# Reading a minibinder's interface with ATG12

Our binder covers a patch of the ubiquitin-like protein ATG12 where a strand runs beside a helix, with phenylalanines between them and charged side chains around the rim. The structures are predictions, and every effect on binding is a judgment drawn from how a model rates the interface, with nothing measured.

Here is the target: MAAALLAPPASRKVVILFRSTGDAPILKQSKFKIAAGERFSKVIEFLRRQLHRDTLFLYVNSAFSPSPDDLIADLADAFAVDGKLIVNYACTHAWG

And here is the starting minibinder, 80 residues long: MHLVPVDLDLSGLSPRDLENLARFNGADLREARREARTSAEARENVRDFVRFLRRMLAHARRHPELRELARLVERILGAL

Computed backbone of the complex, before any changes:
């Protein structure tokens, strides 16, 4: 019964809100949904393609740089507010 | 079916931005359709992507400068 909860919910979605920091370009479409079973590498890949930049620094909670292998579900559980995972991005390394 | 826009305002996005969104989410379409036969998550992702594409197509058809976007979206929808 409880053990049947082994797998993450197949249909769980996480809303990501992208916020530019510093002089990074502002995305006009900043709110997206992603399956909770995806890895953070998909978020990185997405931003690189949208901004045409190979060098981006992504942060959650203003200071934590997720690993590409981090599970979106885990990041949302740790950092989401009102069901939104705020991901800051910059073209230069931010101190803070 | 990776990142799908929420509360999309198509009028604020450039043709290049719109094409990037369509291509990024469409890259694994055949794989997503196969997974949708057996996975509720994959089925929902394909449905959300189709809804996004249909909104994009309607928008593109209203704007002559988006003719190539309309063609791209029609090709992606035709593969479904």
């Amino acid at each position: 019964m409880a053990a049947a909860l082994l797998a993450p919910p197949a249909s769980r979605k996480v809303v990501i809100l992208f916020r530019s920091t510093g002089d990074a370009p502002i995305l006009k479409q900043s709110k997206f949904k992603i399956a909770a079973g995806e890895r953070f590498s998909k978020v990185i890949e997405f931003l690189r393609r949208q901004l045409h930049r190979d060098t981006l620094f992504l942060y959650v909670n203003s200071a934590f740089s997720p690993s590409p292998d981090d599970l979106i579900a885990d990041l949302a559980d740790a950092f989401a507010v009102d069901g939104k995972l705020i991901v800051n991005y910059a073209c230069t390394h931010a101190w803070g | 079916m990776h990142l799908v826009p929420v509360d999309l305002d198509l009028s604020g996005l450039s043709p290049r931005d719109l094409e990037n969104l369509a291509r990024f989410n469409g890259a694994d379409l055949r794989e997503a359709r196969r997974e949708a036969r057996t996975s509720a998550e994959a089925r929902e992702n394909v449905r959300d992507f189709v809804r996004f594409l249909r909104r994009m197509l309607a928008h593109a058809r209203r704007h002559p400068e988006l003719r190539e976007l309309a063609r791209l979206v029609e090709r992606i929808l035709g593969a479904l």

The binder's opening loop pairs with the target strand through backbone hydrogen bonds, while two binder helices reach the surface on either side. We build each variant on the working design, meaning the best one so far, and compare it with that design.

## 1. Positions 1 and 8

We begin with methionine 1 to serine and leucine 8 to valine. Met1 only grazes the target's Glu38, and Leu8 rests against its Gln29.

Predicted binding is much stronger, and this becomes the working design. Ser1's backbone hydrogen-bonds to target Glu38, Val8 settles against target Ser30 and Phe32, and binder Asp28 gains a salt bridge to target Arg49. Smaller side chains may seat the loop better, though we cannot divide the credit.

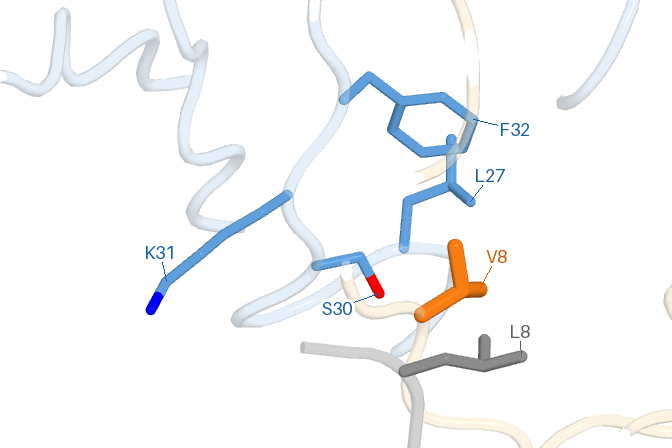
Leucine 8 to valine beside target Ser30 and Phe32, with the old binder laid onto the new pose, the old side chain gray, the new one orange and target residues blue. The close-ups each come from a single predicted structure, whose polar contacts are dashed; only those that persist from model to model count as bonds in the text.

## 2. Positions 1 and 8

Now take serine 1 to histidine and valine 8 to histidine. Ser1 bonds to target Glu38, while Val8 touches target Ser30 and Phe32.

The variant scores below the working design. His1 merely brushes target Arg49, and His8 target Gln29. The rings probably fit the loop less snugly, and contacts gained elsewhere do not compensate.

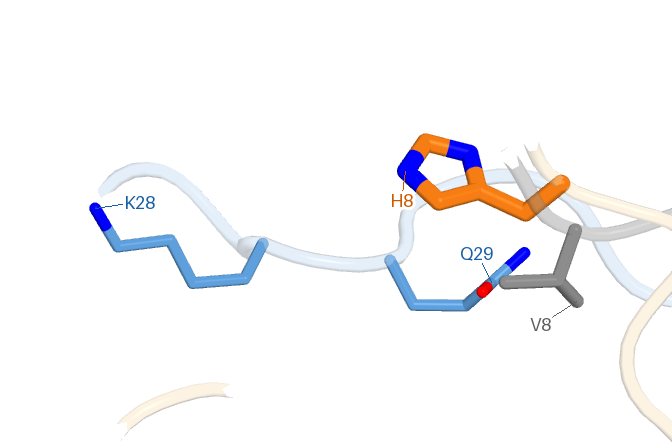
Valine 8 to histidine near target Lys28 and Gln29, with the old binder laid onto the new pose.

## 3. Positions 6 and 13

Next come valine 6 to glutamate and leucine 13 to tyrosine. Val6 pairs with the backbone of target Lys31 and lies against Lys31, Phe32 and Lys33; Leu13 touches target Ile26.

Predicted binding is far weaker, and the model cannot place the binder reliably. Valine favors an extended backbone, so glutamate may disturb the strand pairing, although the tyrosine could also contribute.

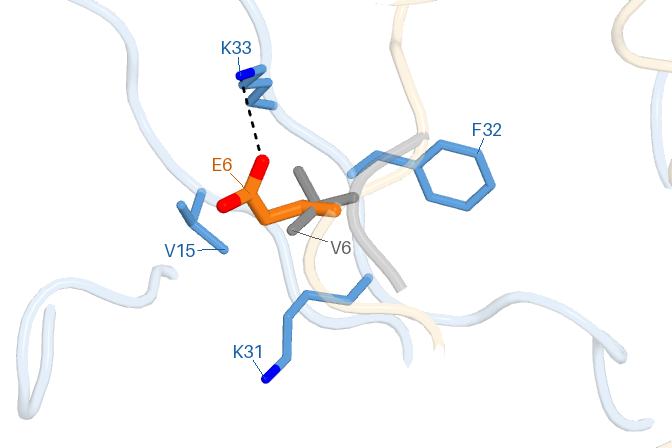
Valine 6 to glutamate, with target Lys31, Phe32 and Lys33.

## 4. Positions 6 and 7

Here valine 6 to glutamate comes with aspartate 7 to glycine. Both original residues touch target Lys31 and hydrogen-bond to its backbone.

The pair is predicted to be severely damaging, leaving no dependable pose. Glycine may loosen the loop, but the substitution shared with variant 3 points toward position 6.

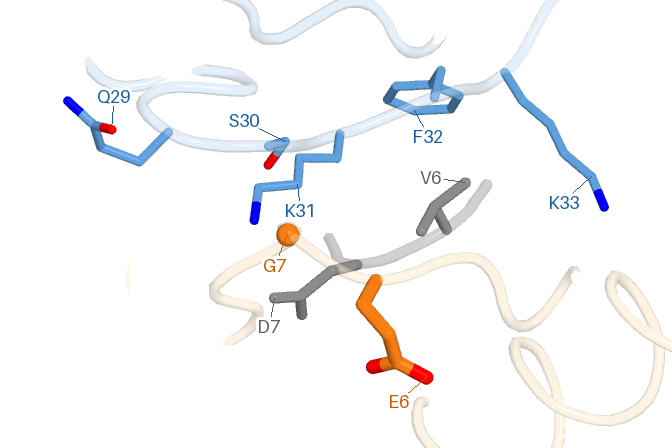
Valine 6 to glutamate and aspartate 7 to glycine, overlaid on the earlier pose along target Gln29 through Lys33.

## 5. Positions 3 and 28

Consider leucine 3 to valine with aspartate 28 to phenylalanine. Leu3 nestles among the target's Phe18, Phe32, Ile34, Lys42 and Phe46, and Asp28 pairs with its Arg49.

This scores far below the working design, and its placement is uncertain. Valine probably underfills the hydrophobic pocket, and phenylalanine cannot form the salt bridge; either could matter.

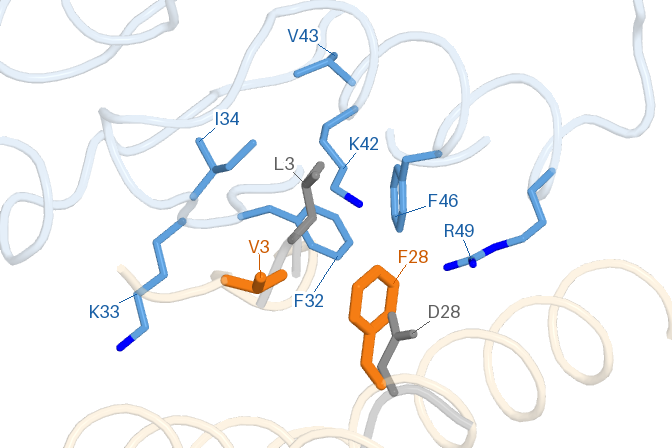
Leucine 3 to valine and aspartate 28 to phenylalanine, overlaid on the earlier pose near target Phe32, Phe46 and Arg49.

## 6. Positions 20 and 41

Moving to the helices, we have asparagine 20 to tyrosine and glutamate 41 to tyrosine. Asn20 hydrogen-bonds to target His52, and Glu41 forms a salt bridge with target Lys13.

Predicted binding is much weaker, with no trustworthy complex to inspect. Two large rings may crowd the rim while displacing its polar contacts.

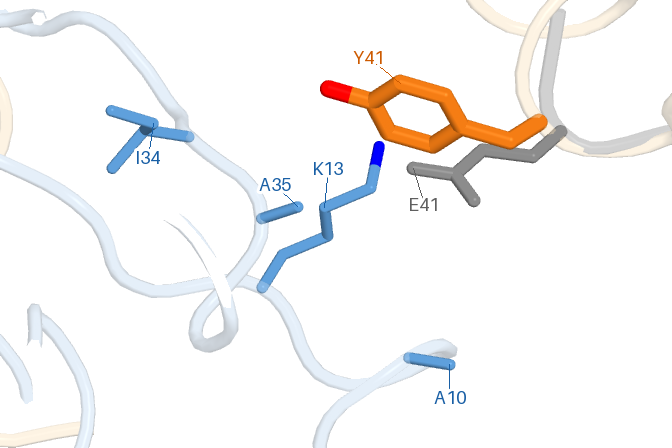
Glutamate 41 to tyrosine, overlaid on the earlier pose near target Ala10, Lys13 and Ala35.

## 7. Positions 10 and 52

What about leucine 10 to phenylalanine and phenylalanine 52 to tyrosine? Neither original residue contacts the target consistently.

The variant scores above the working design, so we keep both substitutions. Tyr52 touches and hydrogen-bonds to target Gln29, and binder Asp17 gains a salt bridge with target Lys28. Since Phe10 finds no regular partner, the added hydroxyl is the likelier explanation, though it is not tested alone.

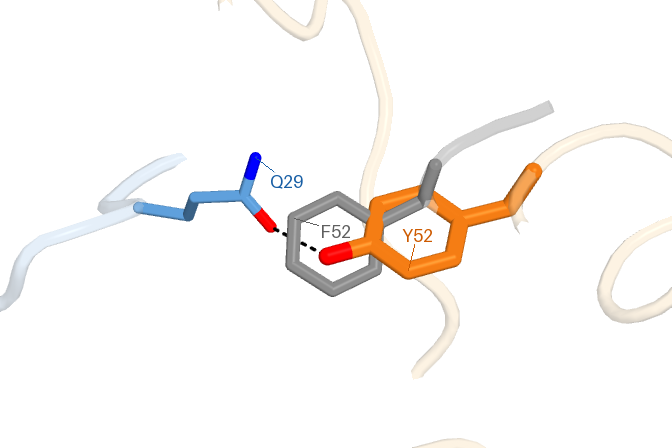
Phenylalanine 52 to tyrosine, with target Gln29.

## 8. Positions 7 and 8

Back in the loop, take aspartate 7 to leucine and valine 8 to leucine. Asp7 currently forms a salt bridge with target Lys31, while Val8 has no persistent contact.

Predicted binding is far weaker. The binder shifts, both leucines only skim the target around Gln29, and binder Val4 and Asp48 lose their packing against target Lys33. Lost charge and added bulk may together unseat the loop.

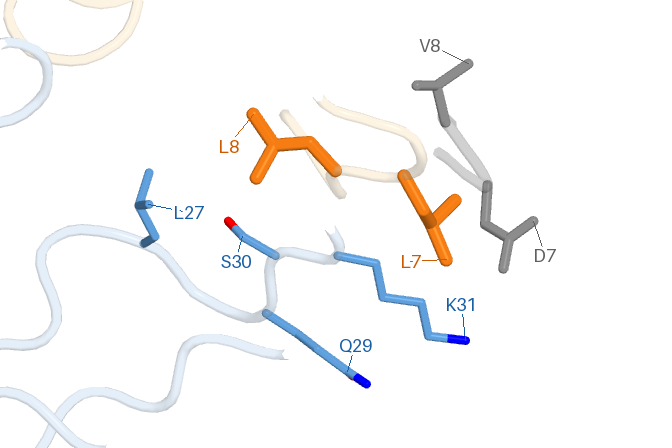
Aspartate 7 to leucine and valine 8 to leucine, with target Gln29, Ser30 and Lys31.

## 9. Positions 10 and 44

This variant combines phenylalanine 10 to isoleucine with glutamate 44 to arginine. Phe10 lacks a regular target partner; Glu44 pairs with target Lys13.

The combination is predicted to be very damaging, and no reliable pose emerges. Putting a positive charge beside that lysine plausibly turns attraction into repulsion, though position 10 may matter too.

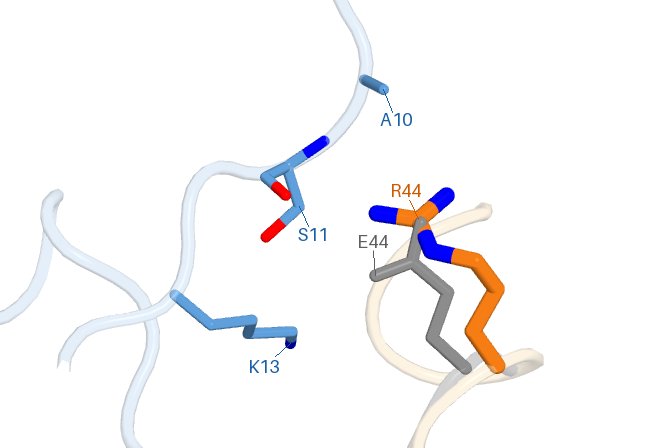
Glutamate 44 to arginine, overlaid on the earlier pose near target Ser11 and Lys13.

## 10. Positions 3 and 9

Now we change leucine 3 to glutamate and aspartate 9 to alanine. Leu3 occupies the target's phenylalanine-lined pocket, whereas Asp9 makes no lasting contact.

The result scores far below the working design and cannot be positioned with confidence. The likely cost is burying a carboxylate among hydrophobic side chains.

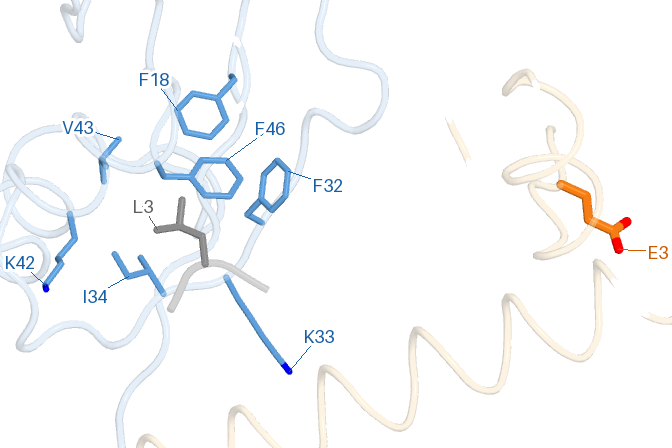
Leucine 3 to glutamate, overlaid on the earlier pose among target Phe18, Phe32, Ile34 and Phe46.

## 11. Positions 10 and 24

Two rings change here: phenylalanine 10 to serine and phenylalanine 24 to methionine. Only Phe24 consistently touches the target, at Phe46, Arg49 and Gln50.

Predicted binding is much weaker, and the pose is unresolved. Contacts cannot tell us which substitution is responsible; Phe10 might support the binder's own shape.

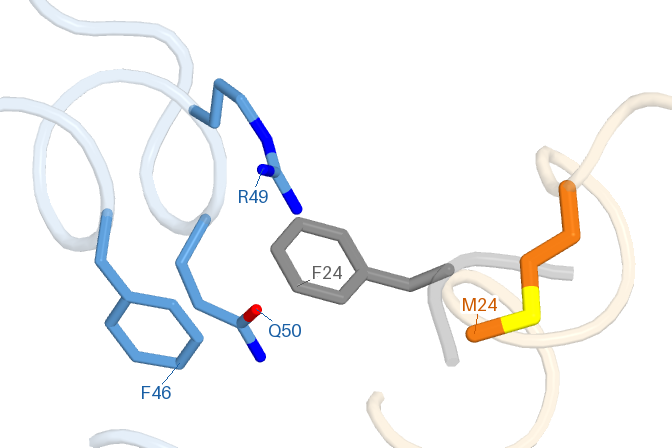
Phenylalanine 24 to methionine, overlaid on the earlier pose near target Phe46, Arg49 and Gln50.

## 12. Positions 13 and 45

Next are leucine 13 to lysine and asparagine 45 to aspartate. Leu13 leans on target Lys28, and Asn45 hydrogen-bonds to target Lys13.

The pair is predicted to be advantageous, and both enter the working design. Asp45 forms a salt bridge with target Lys13, while the binder's new lysine hardly reaches target Lys28 and Gln29. Binder Ser1 also gains hydrogen bonds to target Ala35 and Glu38. The new charge pair seems a reasonable explanation.

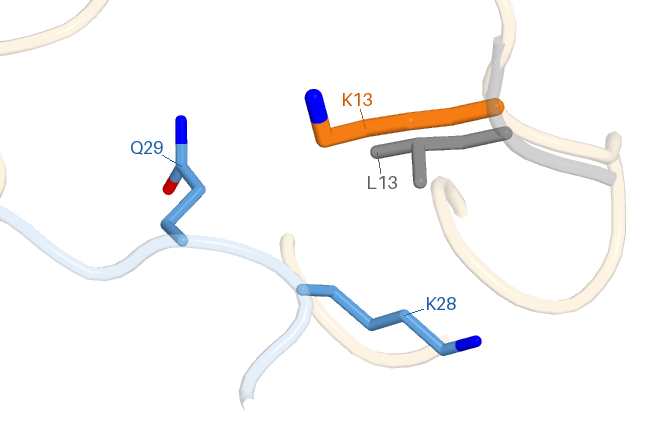
Leucine 13 to lysine, with target Lys28 and Gln29.

## 13. Positions 24 and 45

We turn to phenylalanine 24 to isoleucine and aspartate 45 to asparagine. Phe24 lies against target Phe46, Arg49 and Gln50, and Asp45 pairs with target Lys13.

Predicted binding is weaker. Both replacements make only glancing contact, and binder Ser1 loses its bond to target Ala35. This fits a useful salt bridge at position 45, without isolating it.

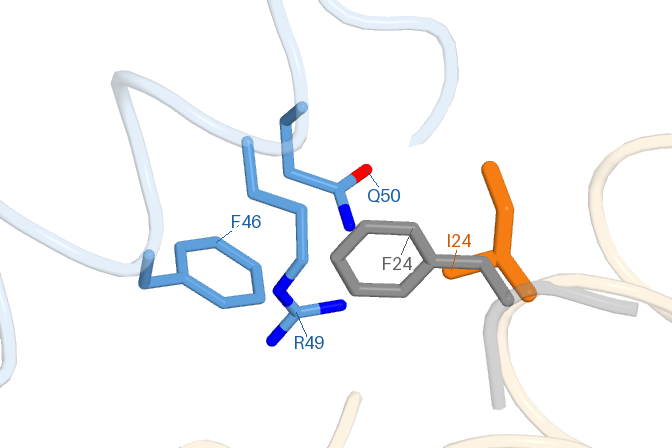
Phenylalanine 24 to isoleucine, with target Phe46, Arg49 and Gln50.

## 14. Positions 3 and 4

Suppose we change leucine 3 to tyrosine and valine 4 to tyrosine. Leu3 fills the pocket, and Val4 lies against target Lys33, pairing with its backbone.

This scores far below the working design, with no convincing placement. Tyrosine may be too large for the pocket, and neighboring rings could disrupt the strand pairing.

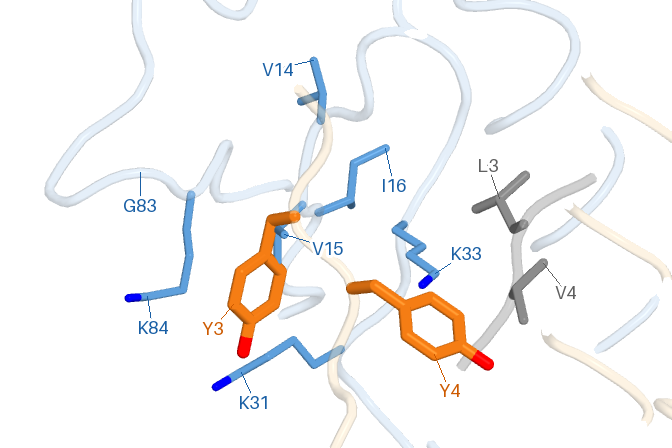
Leucine 3 to tyrosine and valine 4 to tyrosine, overlaid on the earlier pose near target Ile16, Lys31 and Lys33.

## 15. Positions 3 and 24

Here we pair leucine 3 to alanine with phenylalanine 24 to tryptophan. Both original residues touch target Phe46, Leu3 from the pocket and Phe24 along the helix.

The variant scores below the working design. Ala3 retains only target Phe32 and Phe46, while Trp24 keeps target Arg49 and Gln50 but loses Phe46. A partly empty pocket probably contributes.

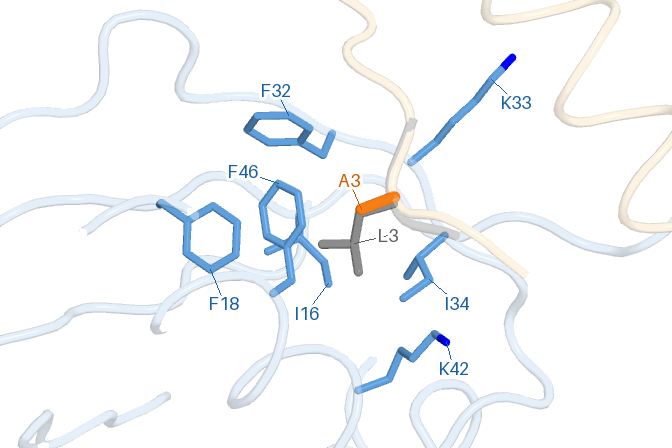
Leucine 3 to alanine among target Phe18, Phe32, Ile34 and Phe46.

## 16. Positions 24 and 41

Now consider phenylalanine 24 to aspartate and glutamate 41 to isoleucine. Phe24 rests on the target helix; Glu41 touches target Ser11 and Ala35, close to the similarly charged Glu38.

The pair is predicted to be tolerated, scoring about level, and the working design stays. Asp24 has no stable contact, Ile41 keeps both packing partners, and binder Lys13 and Glu44 gain contacts. Either the ring is dispensable, or these gains and reduced repulsion offset its loss.

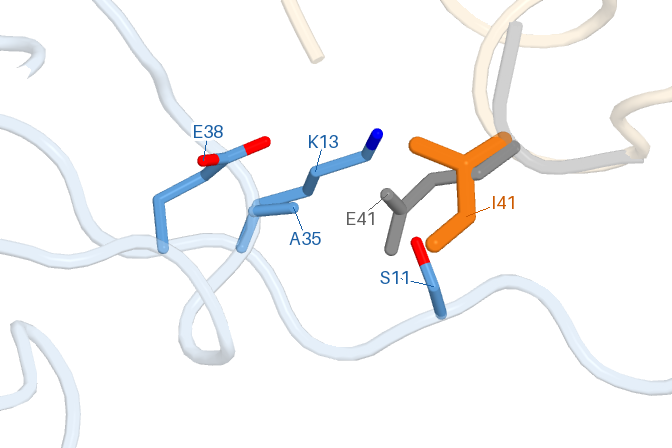
Glutamate 41 to isoleucine, with target Ser11, Ala35 and Glu38.

## 17. Positions 24 and 55

Take phenylalanine 24 to arginine and arginine 55 to glutamine. Phe24 meets target Phe46, Arg49 and Gln50, while Arg55 has no consistent partner.

Predicted binding is essentially unchanged, so neither is carried forward. Arg24 hydrogen-bonds to target Gln50 and His52, and Gln55 remains unengaged. Polar contacts can apparently stand in for ring packing here.

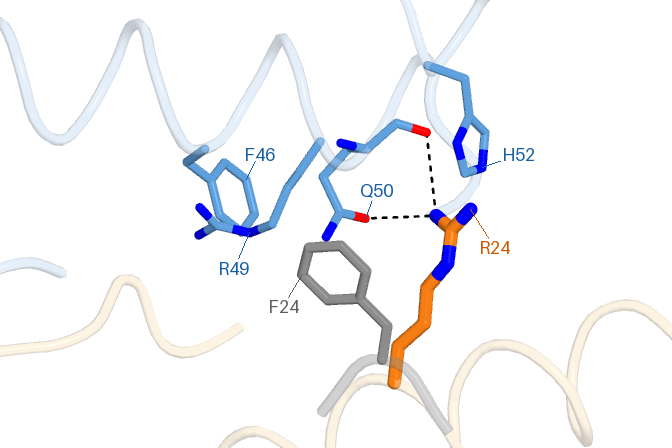
Phenylalanine 24 to arginine, with target Phe46, Arg49, Gln50 and His52.

## 18. Positions 6 and 10

This variant carries valine 6 to arginine and phenylalanine 10 to proline. Val6 lies along target Lys31 through Lys33, and Phe10 just brushes target Gln29.

Predicted binding is far weaker, and the model settles on no clear pose. Arginine may be repelled by the target's lysines, and proline may distort the loop.

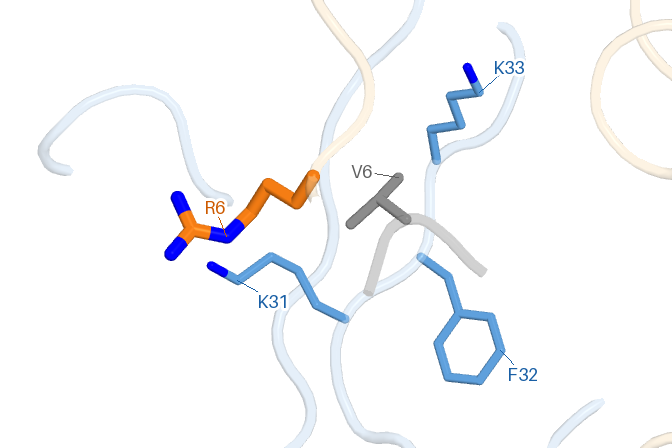
Valine 6 to arginine, overlaid on the earlier pose beside target Lys31, Phe32 and Lys33.

## What ATG12 wants from a binder

The best design is variant 12, which includes the substitutions from variants 1 and 7. It scores far above the start, and its interface is predicted with confidence.

Its sequence is: SHLVPVDVDFSGKSPRDLENLARFNGADLREARREARTSAEAREDVRDFVRYLRRMLAHARRHPELRELARLVERILGAL

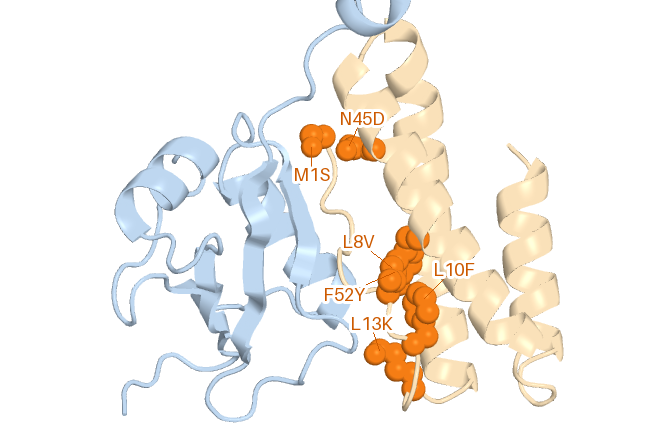
The whole final complex, with the target pale blue, the binder pale orange and side chains that differ from the start as orange spheres.

Because substitutions come in pairs, our lessons are inferences. The predictions favor an extended binder loop along the target strand, with leucine at position 3 filling the hydrophobic pocket and valines at 4 and 6 pairing with the backbone of target Lys33 and Lys31. Compact residues, serine and valine, suit binder positions 1 and 8.

Around that core, they favor acidic side chains facing the target's positive charges: binder Asp17 toward Lys28, Asp28 toward Arg49, Glu44 and Asp45 toward Lys13, and Asp48 toward Lys33. Binder Tyr52 adds a hydrogen bond to target Gln29. Binder position 24 appears more permissive, since variants with aspartate or arginine there hold level.

Within the binder, the predictions argue against shrinking, enlarging or charging Leu3, charging position 6, adding bulk at 7 and 8, or reversing the charge at 44. Phe10 also deserves caution: it scarcely meets the target, yet every variant replacing it scores far below the working design.